Mutating an antibody Fv against a DUF1858 protein

The target was a DUF1858 domain-containing protein from Bacillota.

Target sequence: MHKKIDLDDSVYKLCTLHPELKAVMKDAGFQNITKPGMLETAGRIMTIPKGARMMQIEWNHVLDILKAHGFDPVWKGEKQ

Starting Fv, numbered sequentially along each chain: VH: QITLKESGPTLVKPTQTLTLTCTVSGFSLDEYAVHWIRQPPGKALEWLGVIITDRIKAYNAAFMSRLTITKDNSKNQVVLTMNNMDPVDTATYYCARDRLSGWDFDYWGQGTLVTVSS VL: DIQMTQSPSSLSASVGDRVTITCKASQDIDIYLAWYQQKPGKAPKLLIYDASNRARGVPDRFSGSGYGTDFTFTISSLQPEDIATYFCQQDKELPLTFGQGTKLEIK

Structure prediction before any mutation:
């Protein structure tokens, strides 16, 4: 069963809940996520979708990498 | 209650530097980004830029040569500095908080009209 | 930069009318479009995000649809308090860009 991750949560929160996600995100193209202090600062303000757009990483590529590593990305928009 | 409020001068002479402060309450600058956006009278909104961290900022290229955004999370303040003001920079200046999951703005300050005139 | 073009630039309608405003993006923005209401002298208010989701507290007479480059905003039954300028915003990429607005008046 894939681990659900809420795409509305910050990168920091997601990587705290799933420590293995940090390496997966680097593989997806988030090159700086492993630099000291980056997760604890920028990661608190950034979500995976916003980071992908800022870094110009193709969204389907990010989804493919996440799913290949056992994650199930889901949306929980502010409407809820 | 989430609030943002812009403060600073309302009249600036051409060539002078504009400094505006956005003071926020009800949320942490450690967890949400604040953007600066302006609206010339009767015209479309123009996005100026965003600060994520001291090292991570993005500016609209049209303004980046004269634009600086800084923040002090402990004071709940985000500061806009814009050099070399011109009458075409006359606008209402807003600070706004994005949604964490998007770059649309769910909370705005009331705005402050800055007039650039001799 | 992605240009956002709205149509019409202004319109007049009667209370109870169905109002439709369109927004076209100069390139594919997927669903990354928001709609705002702005009353004179006030800050914009977010109505719709991600093309079709109503923001918290927004009446259900306001709706949005679209994908790619063509987007539509609808007020199903115009109310007197809906007098405002309405505009779209893309959030697909930086710099964020806004439509020029549609001024809505009551006949």
């Amino acid at each position: 069963m894939h681990k659900k991750i809420d795409l509305d949560d910050s990168v920091y929160k997601l990587c705290t809940l799933h420590p293995e996600l940090k390496a997966v995100m680097k593989d997806a193209g988030f090159q700086n996520i492993t630099k000291p202090g980056m997760l604890e600062t920028a990661g608190r303000i950034m979500t995976i979708p916003k980071g992908a757009r800022m870094m110009q990483i193709e969204w389907n590529h990010v989804l493919d990498i996440l799913k290949a590593h056992g994650f199930d990305p889901v949306w929980k928009g502010e409407k809820q | 209650q989430i609030t943002l409020k812009e403060s600073g001068p309302t009249l600036v002479k051409p060539t002078q530097t504009l400094t505006l402060t956005c003071t926020v309450s009800g949320f942490s600058l450690d967890e949400y980004a604040v953007h600066w956006i302006r609206q010339p009278p009767g015209k479309a909104l123009e996005w100026l830029g965003v600060i994520i961290t001291d090292r991570i900022k993005a500016y609209n290229a049209a303004f980046m040569s004269r634009l600086t955004i800084t923040k002090d999370n402990s004071k709940n303040q985000v500061v806009l500095t814009m050099n070399n003001m011109d009458p075409v920079d006359t606008a209402t200046y807003y600070c706004a908080r994005d949604r964490l999951s998007g770059w649309d703005f769910d909370y705005w300050g009331q705005g402050t009209l800055v007039t650039v005139s001799s | 930069d992605i240009q956002m073009t709205q149509s019409p630039s202004s319109l007049s309608a009667s209370v109870g009318d169905r109002v439709t405003i369109t927004c076209k993006a100069s390139q594919d923005i997927d669903i990354y479009l928001a709609w705002y209401q702005q009353k004179p002298g006030k800050a914009p208010k977010l109505l719709i995000y991600d093309a079709s989701n109503r923001a918290r507290g927004v009446p259900d007479r306001f709706s949005g649809s679209g994908y790619g480059t063509d987007f539509t905003f609808t007020i199903s039954s115009l109310q007197p308090e809906d007098i405002a300028t309405y505009f779209c915003q893309q959030d697909k990429e930086l710099p964020l860009t806004f439509g020029q607005g549609t001024k809505l008046e009551i006949k």

All structures and binding outcomes described here were predicted by computer, and none was measured.

Trial 1. The starting Fv, as first parent, received light Leu94Val in CDR-L3, where the leucine grazed target Met54. Predicted affinity was similar, and the parent was kept. Valine made no lasting contact, while heavy Trp103 gained packing against target Met46 and heavy Leu100 lost a backbone hydrogen bond to target Lys50. The leucine's marginal contact probably contributed little.

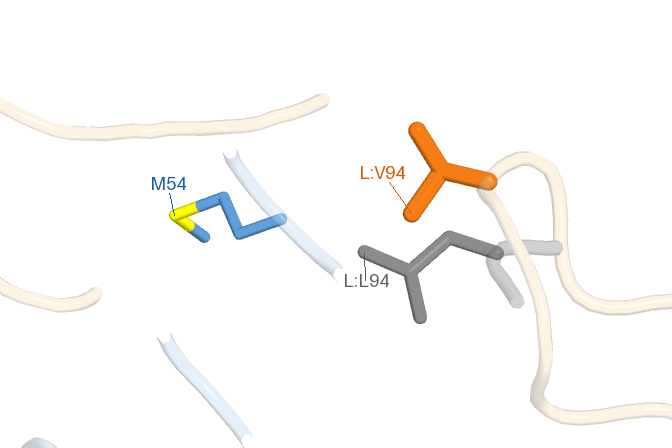
Light Leu94Val beside target Met54, with the old side chain in gray, the new one in orange and the target in blue. In every panel, a dashed line is a polar contact in that particular model; a bond that most other predictions lack is treated as absent in the text.

Trial 2. Heavy Arg55Met replaced a CDR-H2 arginine that only brushed target Met38. The variant was expected to bind about as tightly as the parent and was set aside. Methionine did not settle against the target, suggesting that neither a charge nor a hydrophobic chain offered much here.

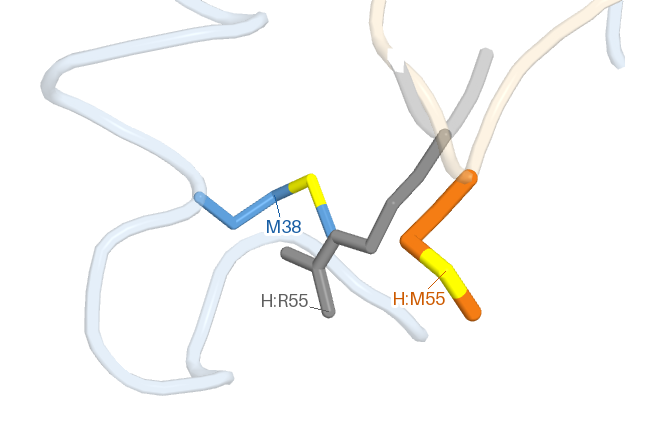
Heavy Arg55Met, shown with target Met38.

Trial 3. Heavy Arg99His altered a CDR-H3 residue that formed a salt bridge with target Glu78 and a backbone hydrogen bond to target Lys50. Given this mutation, the Fv was predicted to bind much as before, so the parent stayed. The pose shifted, and histidine held neither contact. The salt bridge may have been dispensable, although the altered pose made this uncertain.

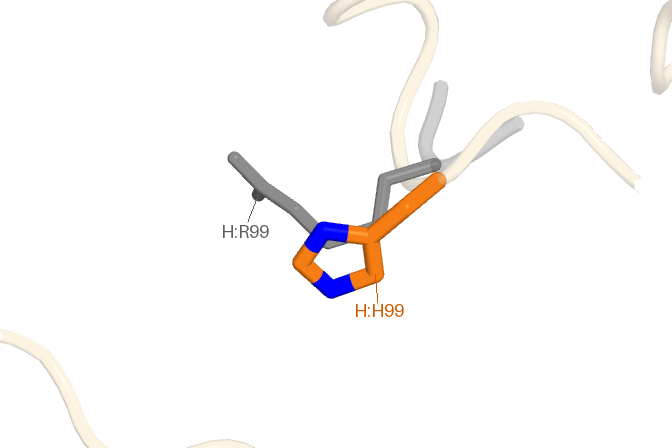
Heavy Arg99His, with the parent superimposed on the new pose and no target residue near enough to draw.

Trial 4. In heavy Glu31Ala + heavy Ile52Met, the original CDR-H1 glutamate lightly touched target Arg44 and Ile45, while the CDR-H2 isoleucine rested against target Ala42, Ile45 and Met46. Predicted binding deteriorated sharply, and both mutations were dropped. The complex could not be modelled reliably. Flexible methionine may have fitted the hydrophobic patch less well than isoleucine, but the effects of the two mutations could not be separated.

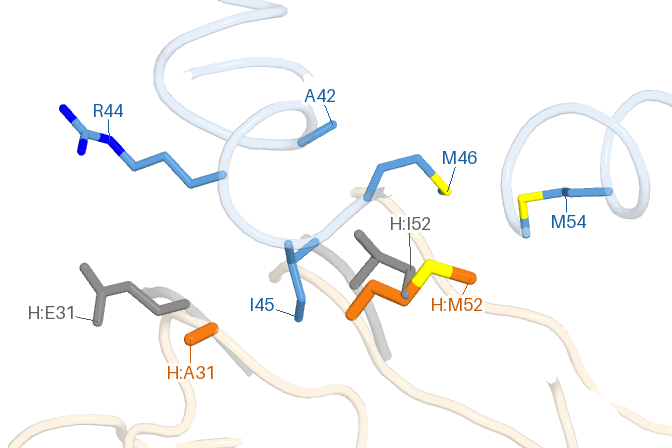
Heavy Glu31Ala + heavy Ile52Met, with target Ala42, Arg44, Ile45, Met46 and Met54.

Trial 5. Heavy Tyr32Met removed a CDR-H1 aromatic ring that just reached target Ile45. Computed affinity was close to that of the parent, which was retained. Methionine made the same faint contact, so a long nonpolar side chain apparently could stand in for the ring.

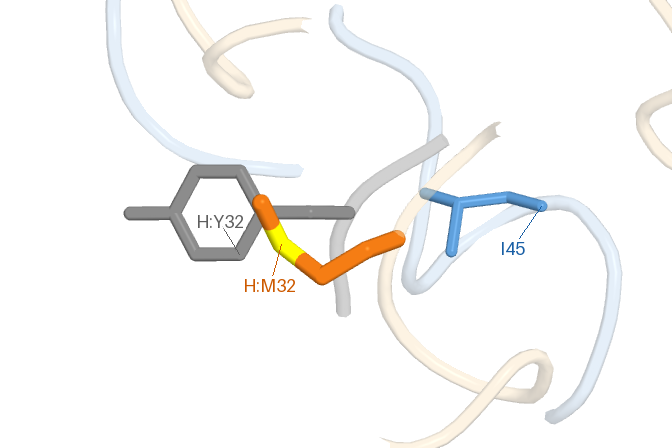
Heavy Tyr32Met next to target Ile45.

Trial 6. Heavy Asp98Ile replaced the CDR-H3 aspartate that formed a salt bridge with target Lys50. This variant was expected to bind far more weakly than the parent and was discarded. No dependable pose emerged. Isoleucine could not pair with the lysine and probably left its positive charge uncompensated at the interface.

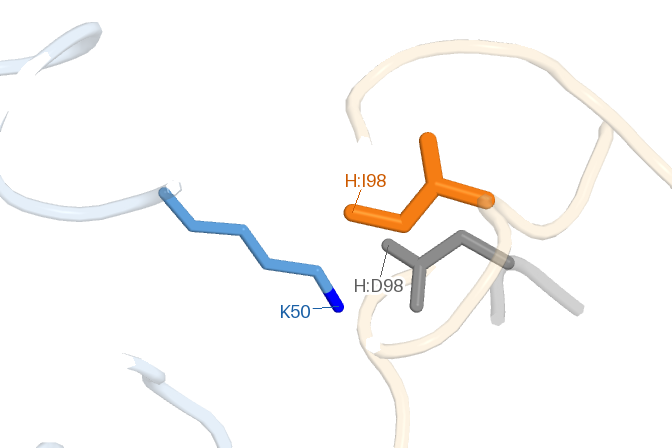
Heavy Asp98Ile, shown with target Lys50.

Trial 7. Heavy Tyr32Phe + light Asp30His changed the tyrosine bordering target Ile45 and a CDR-L1 aspartate with no consistent target partner. With these mutations the Fv was predicted to bind better, and it became the parent. Phenylalanine still only skimmed target Ile45, and histidine found no stable partner, so the contacts did not explain the gain. Removing the hydroxyl, the negative charge or both may have helped.

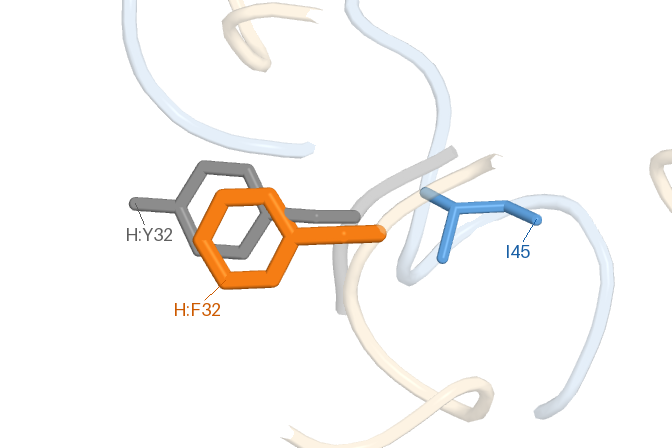
Heavy Tyr32Phe beside target Ile45.

Trial 8. Heavy Gly102Leu added a side chain to a CDR-H3 residue that made a backbone hydrogen bond to target Lys50. Modelled binding deteriorated greatly, and glycine was kept. The variant could not be placed on the target with confidence. The loop probably needed either the small size of glycine or the backbone angles it permits.

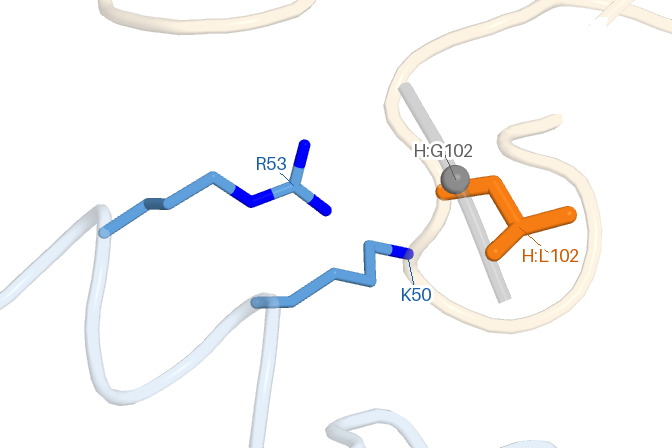
Heavy Gly102Leu overlaid on the parent's pose, with target Lys50 and Arg53.

Trial 9. Heavy Arg55Asn shortened a CDR-H2 side chain that had no persistent target contact in this parent. Predicted affinity was similar, and the mutation was not carried forward. Asparagine was equally unengaged. Together with the methionine variant, this suggested a tolerant position at the rim of the interface.

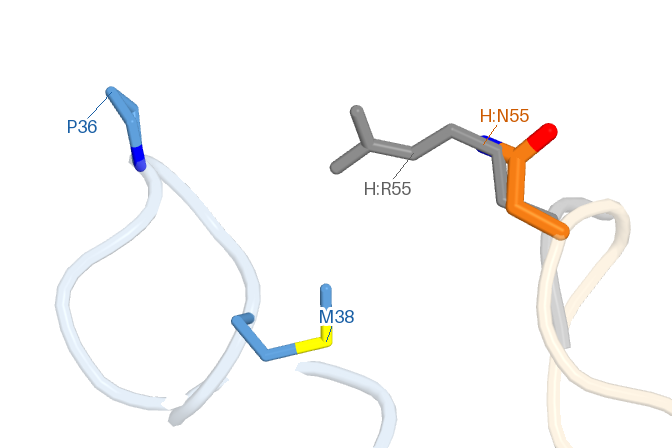
Heavy Arg55Asn, with target Pro36 and Met38.

Trial 10. Heavy Ser101Glu replaced a CDR-H3 serine lying against target Asp8. The variant was expected to bind much more weakly than the parent and was rejected. In a different pose, glutamate made a backbone hydrogen bond to target Asn32 and lay against target Met55. Its greater length, perhaps with repulsion from target Asp8, likely disfavored the original arrangement.

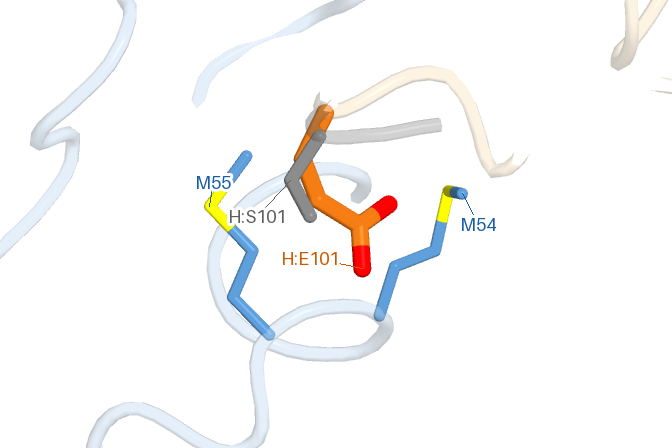
Heavy Ser101Glu near target Met54 and Met55, with the parent superimposed on the new pose.

Trial 11. Heavy Phe32Val exchanged the phenylalanine at the edge of target Ile45 for a short, beta-branched residue. With valine, the Fv was predicted to bind far worse, so phenylalanine stayed. No reliable complex was obtained, and the faint original contact hardly accounted for the loss. Since tyrosine, methionine and phenylalanine were all accommodated, a longer side chain without beta branching may have supported the shape of CDR-H1.

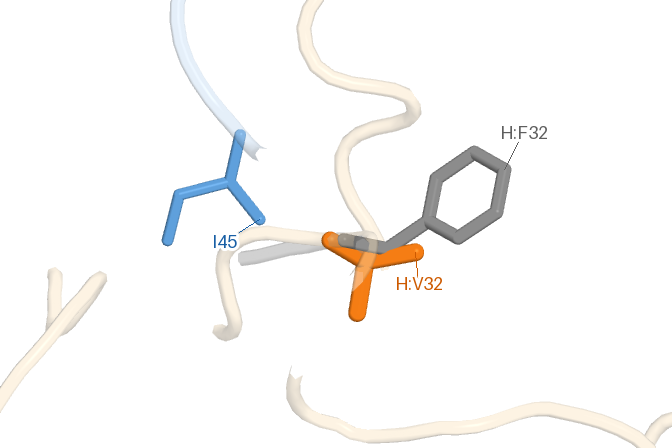
Heavy Phe32Val overlaid on the parent's pose, with target Ile45.

Trial 12. Heavy Ser101Leu put a hydrophobic residue in place of the serine adjoining target Asp8. Computed binding deteriorated severely, and the parent was retained. The variant had no well-defined position on the target. Because uncharged leucine fared badly, as glutamate had, bulk was a likelier common cause than charge.

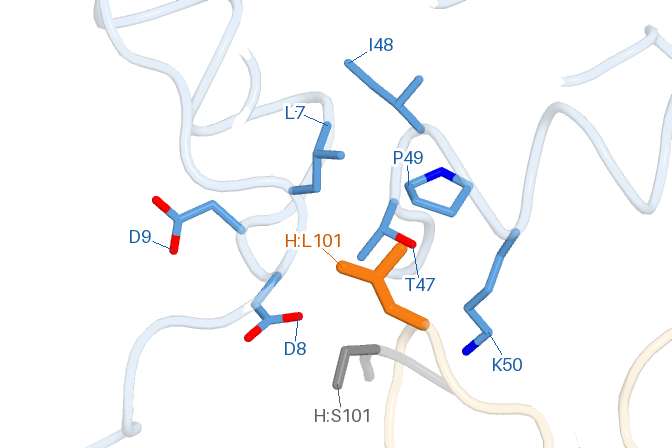
Heavy Ser101Leu overlaid on the parent's pose, among target Leu7, Asp8, Asp9, Thr47, Ile48, Pro49 and Lys50.

Trial 13. Light Tyr32Trp enlarged a CDR-L1 ring that leaned against target Arg53. Predicted affinity was higher, and this variant became the parent. Tryptophan kept that contact and also reached target Trp59. Heavy Ser101 gained a hydrogen bond to target Asp8 and a backbone hydrogen bond to target Arg53. Heavy Leu100 gained a backbone hydrogen bond to target Thr47, while it and heavy Gly102 lost theirs to target Lys50. The broader indole probably covered the flat arginine group and nearby aromatic surface better, and may have helped CDR-H3 resettle.

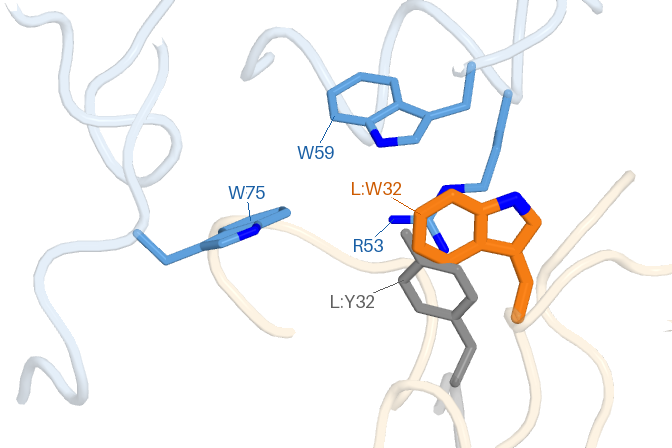
Light Tyr32Trp, with target Arg53, Trp59 and Trp75.

Trial 14. Light Leu94Phe replaced the CDR-L3 leucine, which in this parent sat against target Met54. The variant was expected to bind more tightly and was adopted as the parent. Phenylalanine engaged the same methionine. Valine had made little difference in the starting Fv, so the gain plausibly came from something neither aliphatic residue offered, a broad aromatic face for the sulfur-containing side chain.

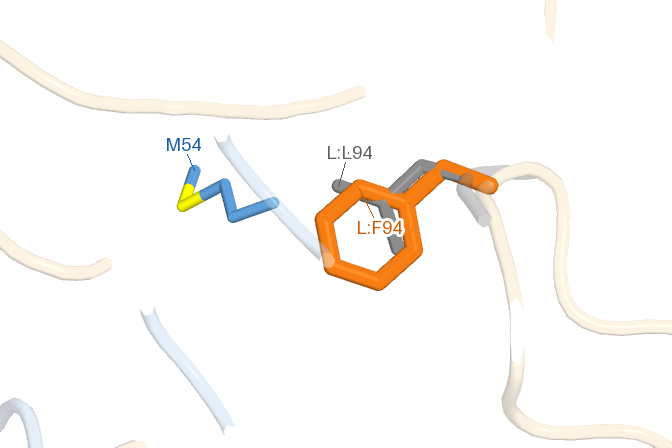
Light Leu94Phe beside target Met54.

Trial 15. Heavy Ser101Glu was applied to the new parent. Here the serine hydrogen-bonded to target Asp8, Trp75 and the Leu7 backbone, nestled against target Pro49 and Trp75, and made a backbone hydrogen bond to target Arg53. Given glutamate, the Fv was predicted to bind far worse, and serine was kept. The pose changed as in trial 10, with glutamate touching target Met55 and forming a backbone hydrogen bond to target Asn32. The serine's polar niche was probably too tight for a larger residue.

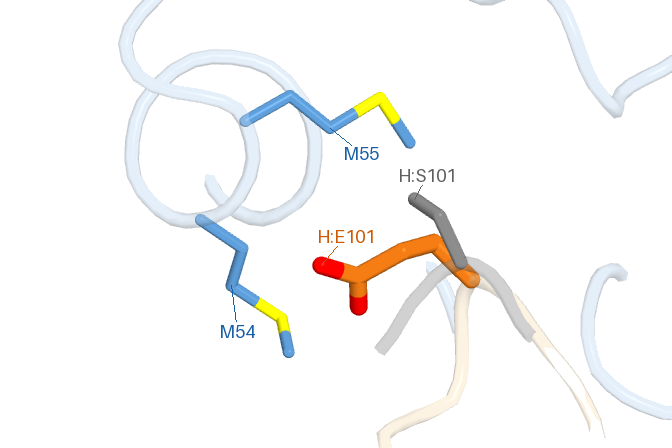
Heavy Ser101Glu with target Met54 and Met55, the parent laid over the new pose.

The best design was the variant from trial 14, carrying heavy Tyr32Phe + light Asp30His + light Tyr32Trp + light Leu94Phe. It was predicted to bind far better than the starting Fv, and its interface was modelled with confidence.

Final Fv: VH: QITLKESGPTLVKPTQTLTLTCTVSGFSLDEFAVHWIRQPPGKALEWLGVIITDRIKAYNAAFMSRLTITKDNSKNQVVLTMNNMDPVDTATYYCARDRLSGWDFDYWGQGTLVTVSS VL: DIQMTQSPSSLSASVGDRVTITCKASQDIHIWLAWYQQKPGKAPKLLIYDASNRARGVPDRFSGSGYGTDFTFTISSLQPEDIATYFCQQDKEFPLTFGQGTKLEIK

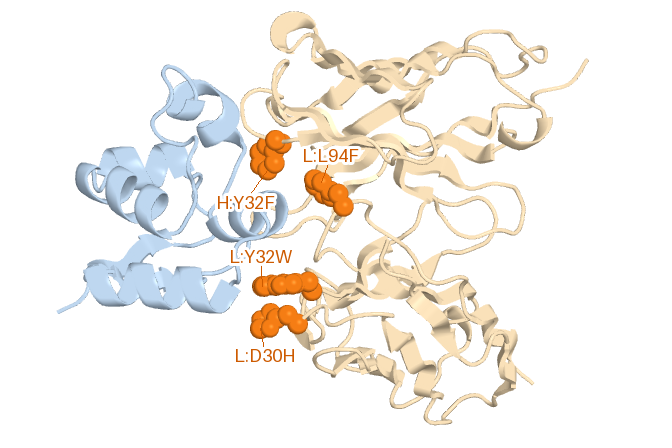
The whole final complex, with the target in pale blue, the Fv in pale orange and side chains that differ from the start as orange spheres.

Overall, the predictions favored a binder that met the target helix bearing Lys50, Arg53 and Met54 with acidic and aromatic residues. Heavy Asp98 paired with target Lys50, and light Asp91 with target Arg53. Light Trp32 covered target Arg53 and Trp59, light Phe94 met target Met54, and heavy Trp103 lay against target Met46, Lys50 and Met54. Heavy Ile52, Thr53 and Ile56 covered a largely hydrophobic patch running from target Met38 to Met46. Of these binder positions, only heavy 98, light 32 and light 94 were varied individually.

The predictions also favored a small polar serine at heavy 101, glycine at heavy 102 and a sizeable residue such as phenylalanine at heavy 32, while heavy 55 and 99 tolerated the mutations tried. They argued against losing the acid at heavy 98, placing valine at heavy 32, combining heavy Glu31Ala + heavy Ile52Met, or adding bulk at heavy 101 or 102.